# An antibody Fv against a helix-turn-helix regulator

The binder covered a patch of helices and adjoining loops, studded with charged and nonpolar side chains, on a helix-turn-helix transcriptional regulator from Actinomycetes. All structures and binding effects here were computed, not measured.

Target: MRLSQTETWLPQPDLARVDVGTVLQALSDPVRLRIVRLLDATGEGSCTTLDVPVKHSTVSHHLRTLRESGVLATRLVGNTRLSRLRKDELERRFPGLLTSVLAATPPVATPEPA

Starting Fv: VH: EVQLQESGPSLVKPSQTLSLTCSVTGDSITNEYWSWIRKFPGNKLEYMGYIGLSGRTYYHPSLKSRISITRDTSKNQYYLQLNSVTTEDTATYYCARLGQEYWGQGTSVTVSS VL: DIVLTQSPATLSVTPGDSVSLSCRASQSVSNYLHWYQQKSHESPRLLIKYTSQSLSGIPSRFSGSGSGTDFTLSINSVETEDFGMYFCQQSYSGPYTFGGGTKLEIK

A model of the two together, with the target as the first chain:
């Protein structure tokens, strides 16, 4: 008898083997930082639901970059890829890193004063 | 410098649509994400949803069948519509920038016949 | 949804007292827990992000601690301007949820 719903997780690195520089490089791009902010605010997202000012294929590439650096995990539900931040694992490996980045002033899209 | 101001009716009858406006000054609504939050009698807060840079929306799952958030970029305003209201929708409604560092003053809405 | 339970519901104190407000989550929220203050007829004001991170312009008498499911907002030497409602909010998993609040009032 088959269970009704199956989740499959895409490959992601063991954070014990990830250097902090790899994570910082992944977070340095303005679009990826915005994606991370949105995932923190909403919990999950896909290339079609994350509202960033680039094409869906570009969002998908950024999500892959974030996944391969250890910042997020992606699960398959049917044909949909849903990404979420690896919040617990990042806090264990790099205490305070992600939350300090999230708490900081947005790095790129801050409007100039009128 | 960013300011948000809610406006709309303070009284709505059951089964009608609640419609609210948030007027934003000091920032363009196309540059950020803009949300609606409500506070019920008894001080319970509920996050309702947001509208983003391209006009895409996110809605709390419990509201998804009844809620619509839209915007008019030429007026720098965004809107809440909540369909088929009941007395349980009586609350103070806030507009806020996502991240909740800028809030409007709130507008009290009573749903009553 | 992650339920946040705040206690006590009301805390009556004299200015100068030091107090602690509790927020308990129904499941782990890691350090993704935030604290707001709301005074009568005002909008909420963010006090503490991510359990313990201070914000510019917030008095140093406010501090946060905890992790996982148990969180505390501490106010060292309460001032008359501090009376009002205090809410916790989690950003660990969507949707966002808020606690029911603690009223801090003058004794």
């Amino acid at each position: 008898m088959r269970l009704s719903q199956t989740e499959t997780w895409l490959p992601q690195p063991d954070l014990a083997r990830v250097d902090v520089g790899t994570v910082l490089q992944a977070l340095s791009d303005p679009v990826r930082l915005r994606i991370v902010r949105l995932l923190d605010a909403t919990g999950e997202g896909s290339c079609t639901t994350l509202d960033v000012p680039v094409k869906h294929s570009t969002v998908s590439h950024h999500l892959r970059t974030l996944r391969e650096s250890g910042v997020l995990a992606t699960r398959l539900v049917g044909n949909t890829r849903l990404s979420r931040l690896r919040k617990d694992e990042l806090e264990r490996r790099f205490p305070g890193l992600l939350t300090s980045v999230l708490a900081a002033t947005p790095p790129v899209a801050t409007p100039e004063p009128a | 410098e960013v300011q948000l101001q809610e406006s709309g009716p303070s009284l709505v009858k059951p089964s009608q649509t609640l419609s609210l406006t948030c007027s934003v000054t000091g920032d363009s609504i196309t540059n950020e994400y803009w949300s609606w939050i409500r506070k019920f009698p008894g001080n319970k807060l509920e996050y309702m949803g947001y509208i983003g840079l391209s006009g895409r929306t996110y809605y709390h799952p419990s509201l998804k069948s009844r809620i619509s958030i839209t915007r008019d970029t030429s007026k720098n305003q965004y809107y809440l519509q909540l369909n088929s209201v009941t007395t349980e929708d009586t609350a103070t409604y806030y507009c806020a920038r996502l991240g909740q560092e800028y809030w409007g003053q709130g507008t009290s809405v009573t749903v009553s016949s | 949804d992650i339920v946040l339970t705040q206690s006590p519901a009301t805390l009556s104190v004299t200015p100068g007292d030091s107090v602690s407000l509790s927020c308990r989550a129904s499941q782990s929220v890691s350090n993704y827990l935030h604290w707001y203050q709301q005074k009568s007829h005002e909008s909420p004001r963010l006090l503490i992000k991510y359990t313990s991170q201070s914000l510019s312009g917030i008095p140093s008498r406010f501090s946060g601690s905890g992790s996982g499911t148990d969180f505390t907002l501490s106010i060292n030497s309460v001032e008359t301007e501090d009376f009002g409602m205090y809410f916790c909010q989690q950003s660990y998993s969507g949707p966002y949820t808020f606690g029911g609040g603690t009223k801090l009032e003058i004794k």

H: and L: mark the binder's heavy and light chains, each numbered sequentially; unprefixed residues are the target's. Each mutant was made from, and compared with, the parent, the best design so far.

## 1. H:L53I + H:R56P + L:Y96W

In CDR-H2, H:L53 touched P53 and made a backbone hydrogen bond to D51, while H:R56 lay against D51 and hydrogen-bonded to H56. L:Y96 touched A41. On this prediction, the changes would make binding far weaker. No reliable pose emerged, so none could be singled out.

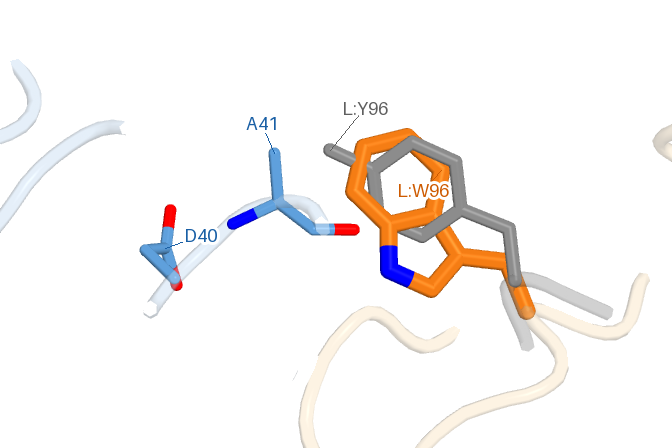
L:Y96W near D40 and A41, with the old side chain gray, the new one orange and target residues blue. These views use one predicted model apiece and draw its polar contacts as dashes; some don't hold up in repeat predictions, and the text doesn't count them.

## 2. H:E32Y + L:S93D

H:E32, in CDR-H1, formed a salt bridge with R37; L:S93 had no lasting contact. For this mutant, we'd expect binding to be much weaker than the parent's. Its placement was uncertain. Tyrosine cannot form that salt bridge, but either change could have been responsible.

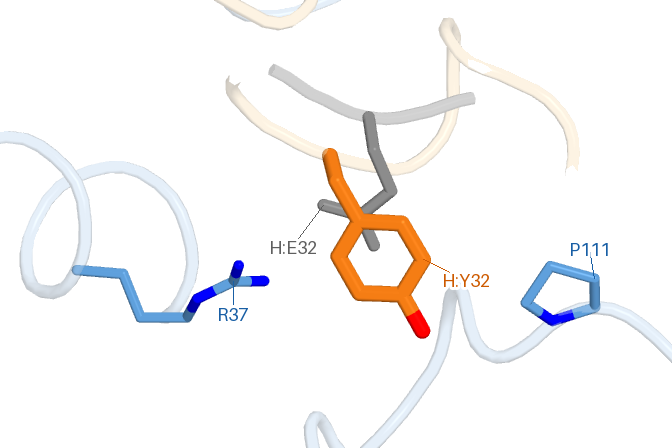
H:E32Y laid onto the parent's pose, near R37 and P111.

## 3. H:S54L

H:S54 hydrogen-bonded to D51 through both backbone and side chain. According to the prediction, the mutant bound better than the parent. Leucine kept the backbone bond and leaned against P53, a nonpolar contact that apparently outweighed the lost hydroxyl. H:S54L was carried forward.

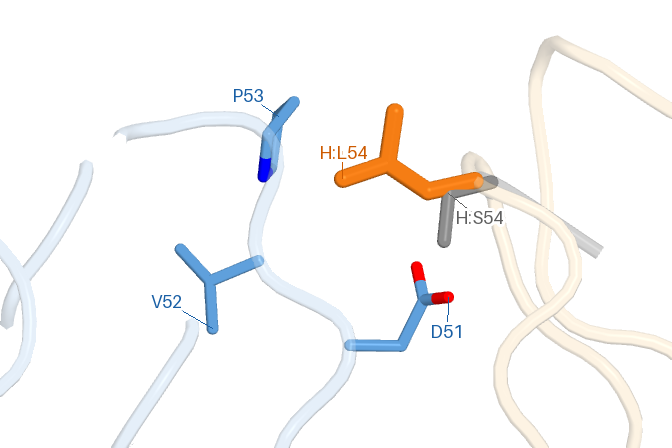
H:S54L beside D51, V52 and P53.

## 4. H:E32G + H:Y33D + H:L53Y

H:E32 paired with R37 and touched P107. H:Y33 lay against R34, L38 and D51, hydrogen-bonding to the D51 backbone, and H:L53 contacted D51 and P53. Predicted affinity was severely compromised. Without a trustworthy pose, the contacts offered no explanation.

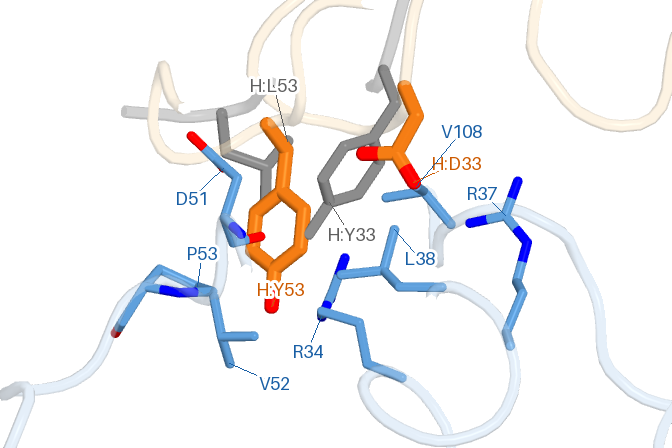
H:L53Y and H:Y33D laid onto the parent's pose, near R34, R37, L38, D51 and P53.

## 5. H:N31R + H:E32G

H:N31 had no consistent partner, whereas H:E32 met R37 and P107. In this binder, the pair was predicted to reduce binding sharply. The Fv sat differently, with H:R31 grazing T80 and H:G32 grazing T49. Losing the glutamate may have helped unseat it, though the arginine's effect was not separable.

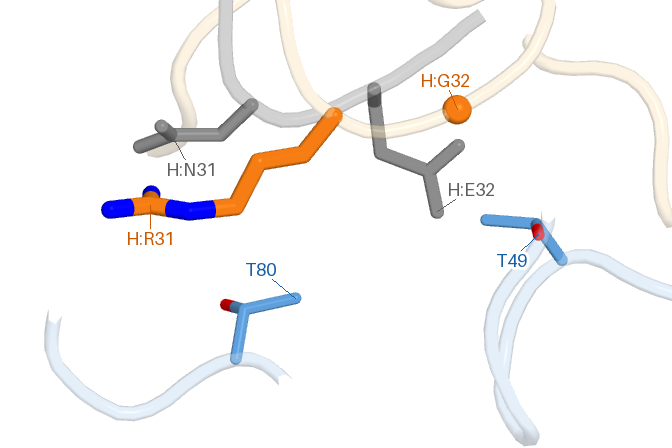
H:E32G and H:N31R near T49 and T80, with the parent laid onto the new pose.

## 6. H:N31L + H:L54Y + H:R56Y

H:N31 made no regular contact. H:L54 held D51 and P53, and H:R56 hydrogen-bonded to L50, D51 and H56. The computed binding call was a large loss. No dependable pose was found; two aromatic rings may have crowded the loop around D51.

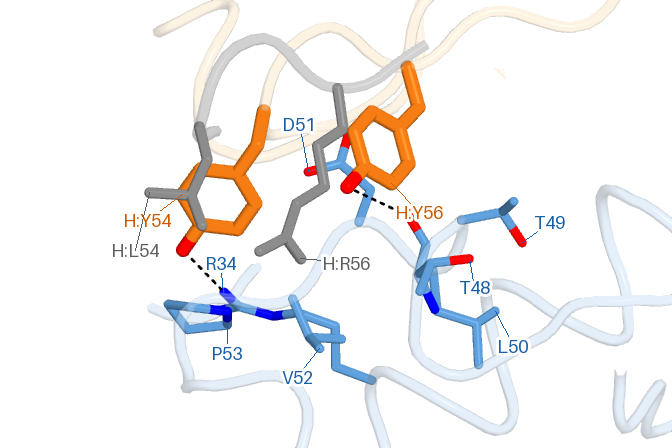
H:R56Y and H:L54Y by R34 and the T48–P53 stretch.

## 7. H:Y33D + H:G99I + L:N31S

H:Y33 contacted R34, L38 and D51, H:G99 in CDR-H3 only brushed R37, and L:N31 hydrogen-bonded to E91. On this prediction, the changes would make binding stronger.

H:D33 formed a salt bridge with R34, despite sitting near the like-charged D51. H:I99 rested against R37, and L:S31 just reached E91 and T99. Elsewhere, H:L54 gained V52, H:Q100 gained P106 and L:Y96 hydrogen-bonded to K87, while the H:E32–R37 bridge disappeared. The new charge pair and added packing plausibly outweighed the losses. All three changes were kept, so H:Y33D, also present in mutant 4, was tolerable in this company.

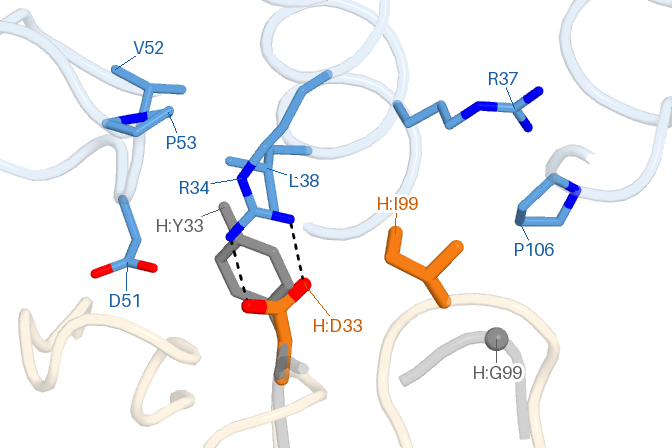
H:Y33D and H:G99I near R34, R37, L38, D51 and P106.

## 8. H:L54I

H:L54 lay along D51, V52 and P53, with a backbone bond to D51. For this mutant, we'd expect binding on par with the parent's. Isoleucine retained that bond and the P53 contact, which seemed sufficient. The parent stayed.

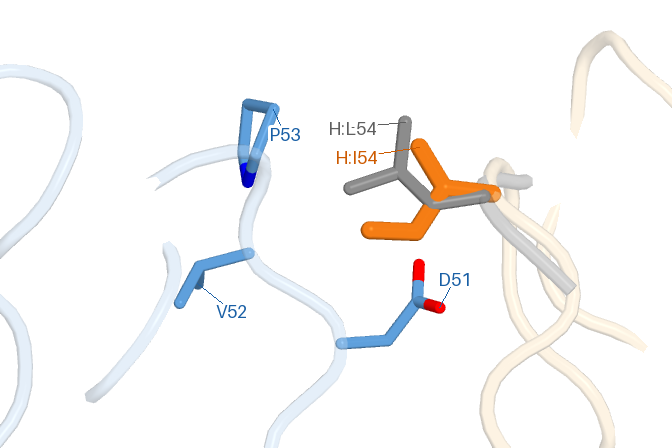
H:L54I beside D51, V52 and P53.

## 9. L:S91F

L:S91, in CDR-L3, hydrogen-bonded to K87 through its backbone. According to the prediction, the mutant bound worse than the parent. The bond survived, and the ring added bulk but no new contact; the contacts alone did not explain the decline.

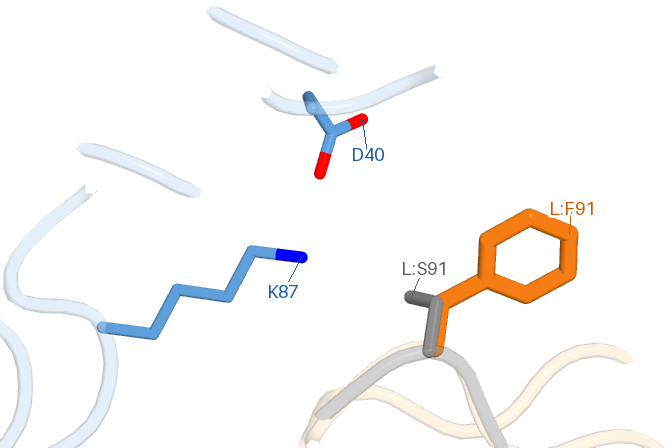
L:S91F near D40 and K87.

## 10. H:L98K + L:Y50W

H:L98 touched A41. L:Y50, in CDR-L2, hydrogen-bonded to D40 and nestled against T99, L102 and A103. Predicted affinity was badly compromised. The pose shifted: H:K98 found no stable partner, and L:W50 moved to D51, V52 and P53, hydrogen-bonding to D51. A charge at a nonpolar contact, or a larger ring lacking the hydroxyl, could have dislodged the Fv.

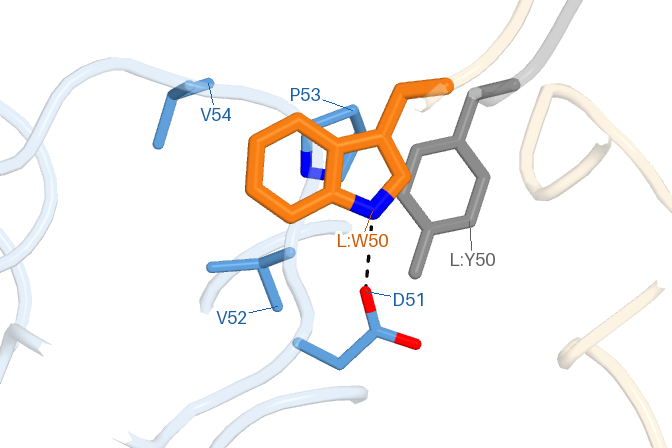
L:Y50W near D51, V52, P53 and V54, with the parent laid onto the new pose.

## 11. H:R56E + H:Q100H

H:R56 hydrogen-bonded to L50 and D51 and lay against the latter; H:Q100 touched P106. In this binder, the pair was predicted to reduce binding greatly. No convincing pose resulted. Repulsion between glutamate and D51 was a plausible cause, though the histidine may have contributed.

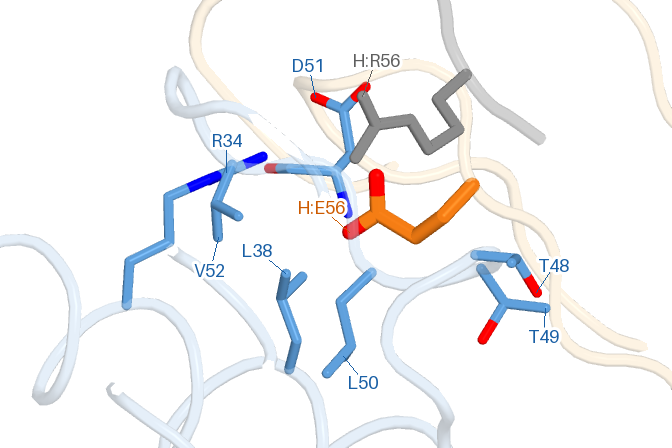
H:R56E laid onto the parent's pose, near R34, L38 and T48–V52.

## 12. H:L53Y + L:Q53I

H:L53 touched R34 and made a backbone bond to D51, while L:Q53 touched A103. The computed binding call was a gain. H:Y53 kept both contacts and reached A109, and L:I53 stayed against A103. The ring's longer reach and a more nonpolar partner for alanine may each have helped. Both were kept, although H:L53Y had fared poorly among the changes of mutant 4.

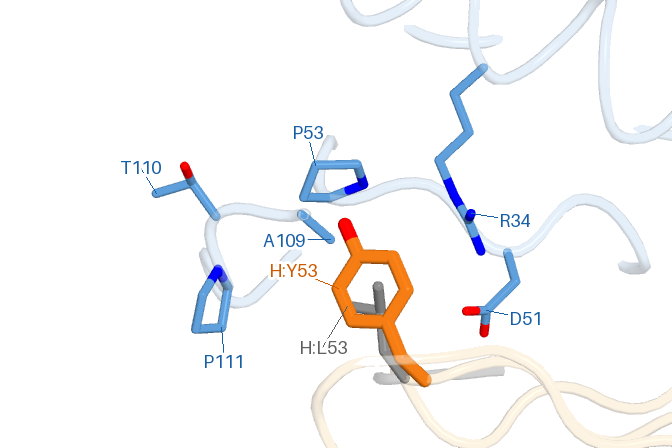
H:L53Y near R34, D51, P53 and A109–P111.

## 13. H:L54S + L:S31N + L:Y32F

H:L54 covered D51 through P53, L:S31 skimmed E91 and T99, and L:Y32, in CDR-L1, lay against K87 and T99. On this prediction, the changes would leave binding about the same. H:S54 hydrogen-bonded to D51, L:N31 regained its E91 bond, and L:F32 touched K87, E91 and T99. H:Y50 and H:R56 added backbone partners at D51 and V54, respectively. These gains perhaps offset the lost leucine packing. The parent stayed.

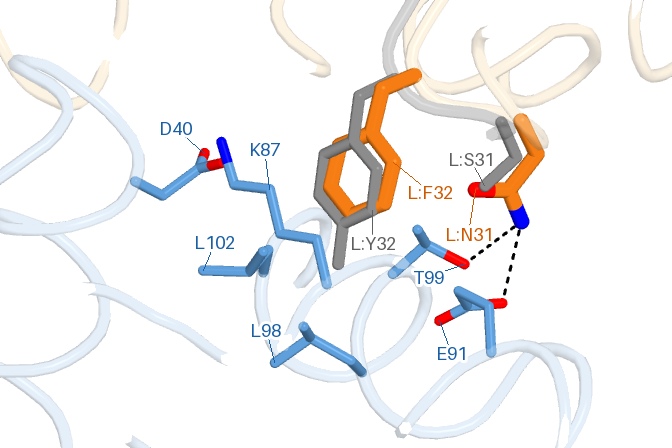
L:Y32F and L:S31N near D40, K87, E91, L98, T99 and L102.

## 14. H:E32G

H:E32 no longer had a persistent target contact. For this mutant, we'd expect binding to be weaker than the parent's. Glycine merely brushed V108, which H:Y53 now also touched. Lost contacts could not explain this; glycine may have loosened CDR-H1, which would also fit mutants 4 and 5.

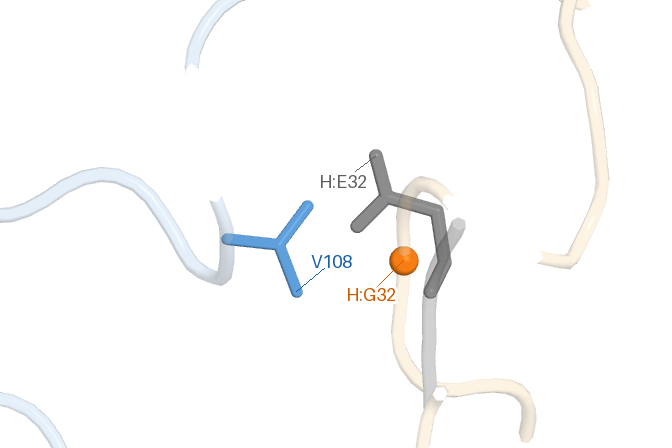
H:E32G near V108.

## 15. L:Y32L

L:Y32 rested against K87 and T99. According to the prediction, the mutant bound far worse than the parent. It had no credible pose. Since phenylalanine had been tolerated in mutant 13, the flat ring probably mattered more than the hydroxyl.

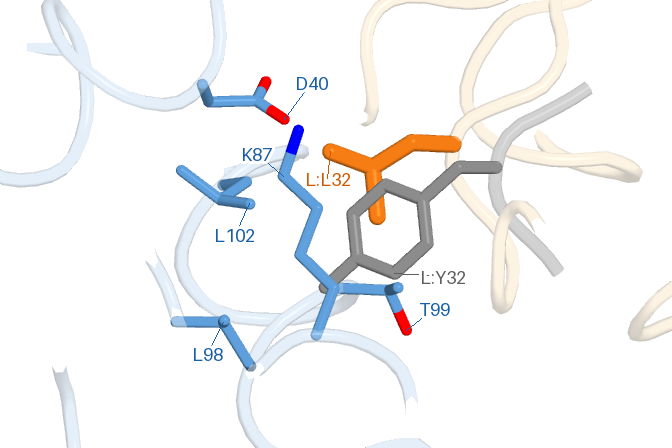
L:Y32L laid onto the parent's pose, near D40, K87, L98, T99 and L102.

## The best design and the target's preferences

Mutant 12 was best overall, carrying H:Y33D + H:L53Y + H:S54L + H:G99I + L:N31S + L:Q53I. It was predicted to bind far better than the start, with moderate confidence in its modelled interface.

Final Fv: VH: EVQLQESGPSLVKPSQTLSLTCSVTGDSITNEDWSWIRKFPGNKLEYMGYIGYLGRTYYHPSLKSRISITRDTSKNQYYLQLNSVTTEDTATYYCARLIQEYWGQGTSVTVSS VL: DIVLTQSPATLSVTPGDSVSLSCRASQSVSSYLHWYQQKSHESPRLLIKYTSISLSGIPSRFSGSGSGTDFTLSINSVETEDFGMYFCQQSYSGPYTFGGGTKLEIK

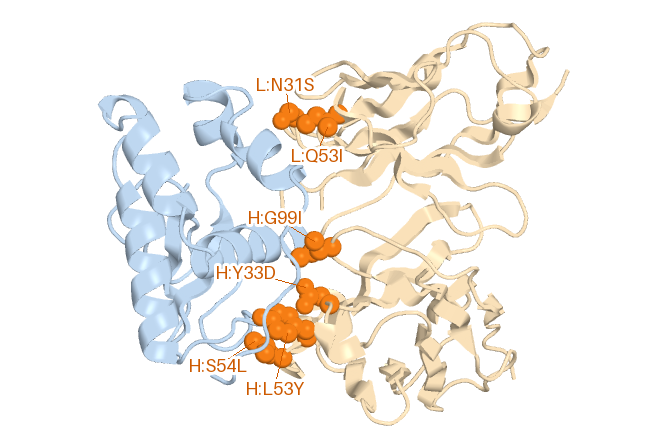
The final complex, target pale blue and binder pale orange, with side chains that differ from the start as orange spheres.

On the heavy chain, the predictions favored hydrogen bonds from H:Y53, H:L54 and H:R56 to D51, with leucine or isoleucine at H:54 against P53. The best design also paired an acid at H:33 with R34, extended an aromatic H:53 to A109, and set nonpolar H:L98 and H:I99 against A41 and, in the final model, P106. Those choices were tested only in combinations.

On the light chain, they favored an aromatic L:32 against K87 and T99, and serine over phenylalanine at L:91. The best design kept L:Y50 bridging D40 and the T99–A103 surface, with nonpolar L:I53 beside A103 and L:Y96 hydrogen-bonded to D40, G43 and K87.

Single changes argued against glycine at H:32, leucine at L:32 and phenylalanine at L:91. Replacing H:R56, H:L98, L:Y50 or L:Y96 always accompanied large predicted losses, though never in isolation, so these are best left in place.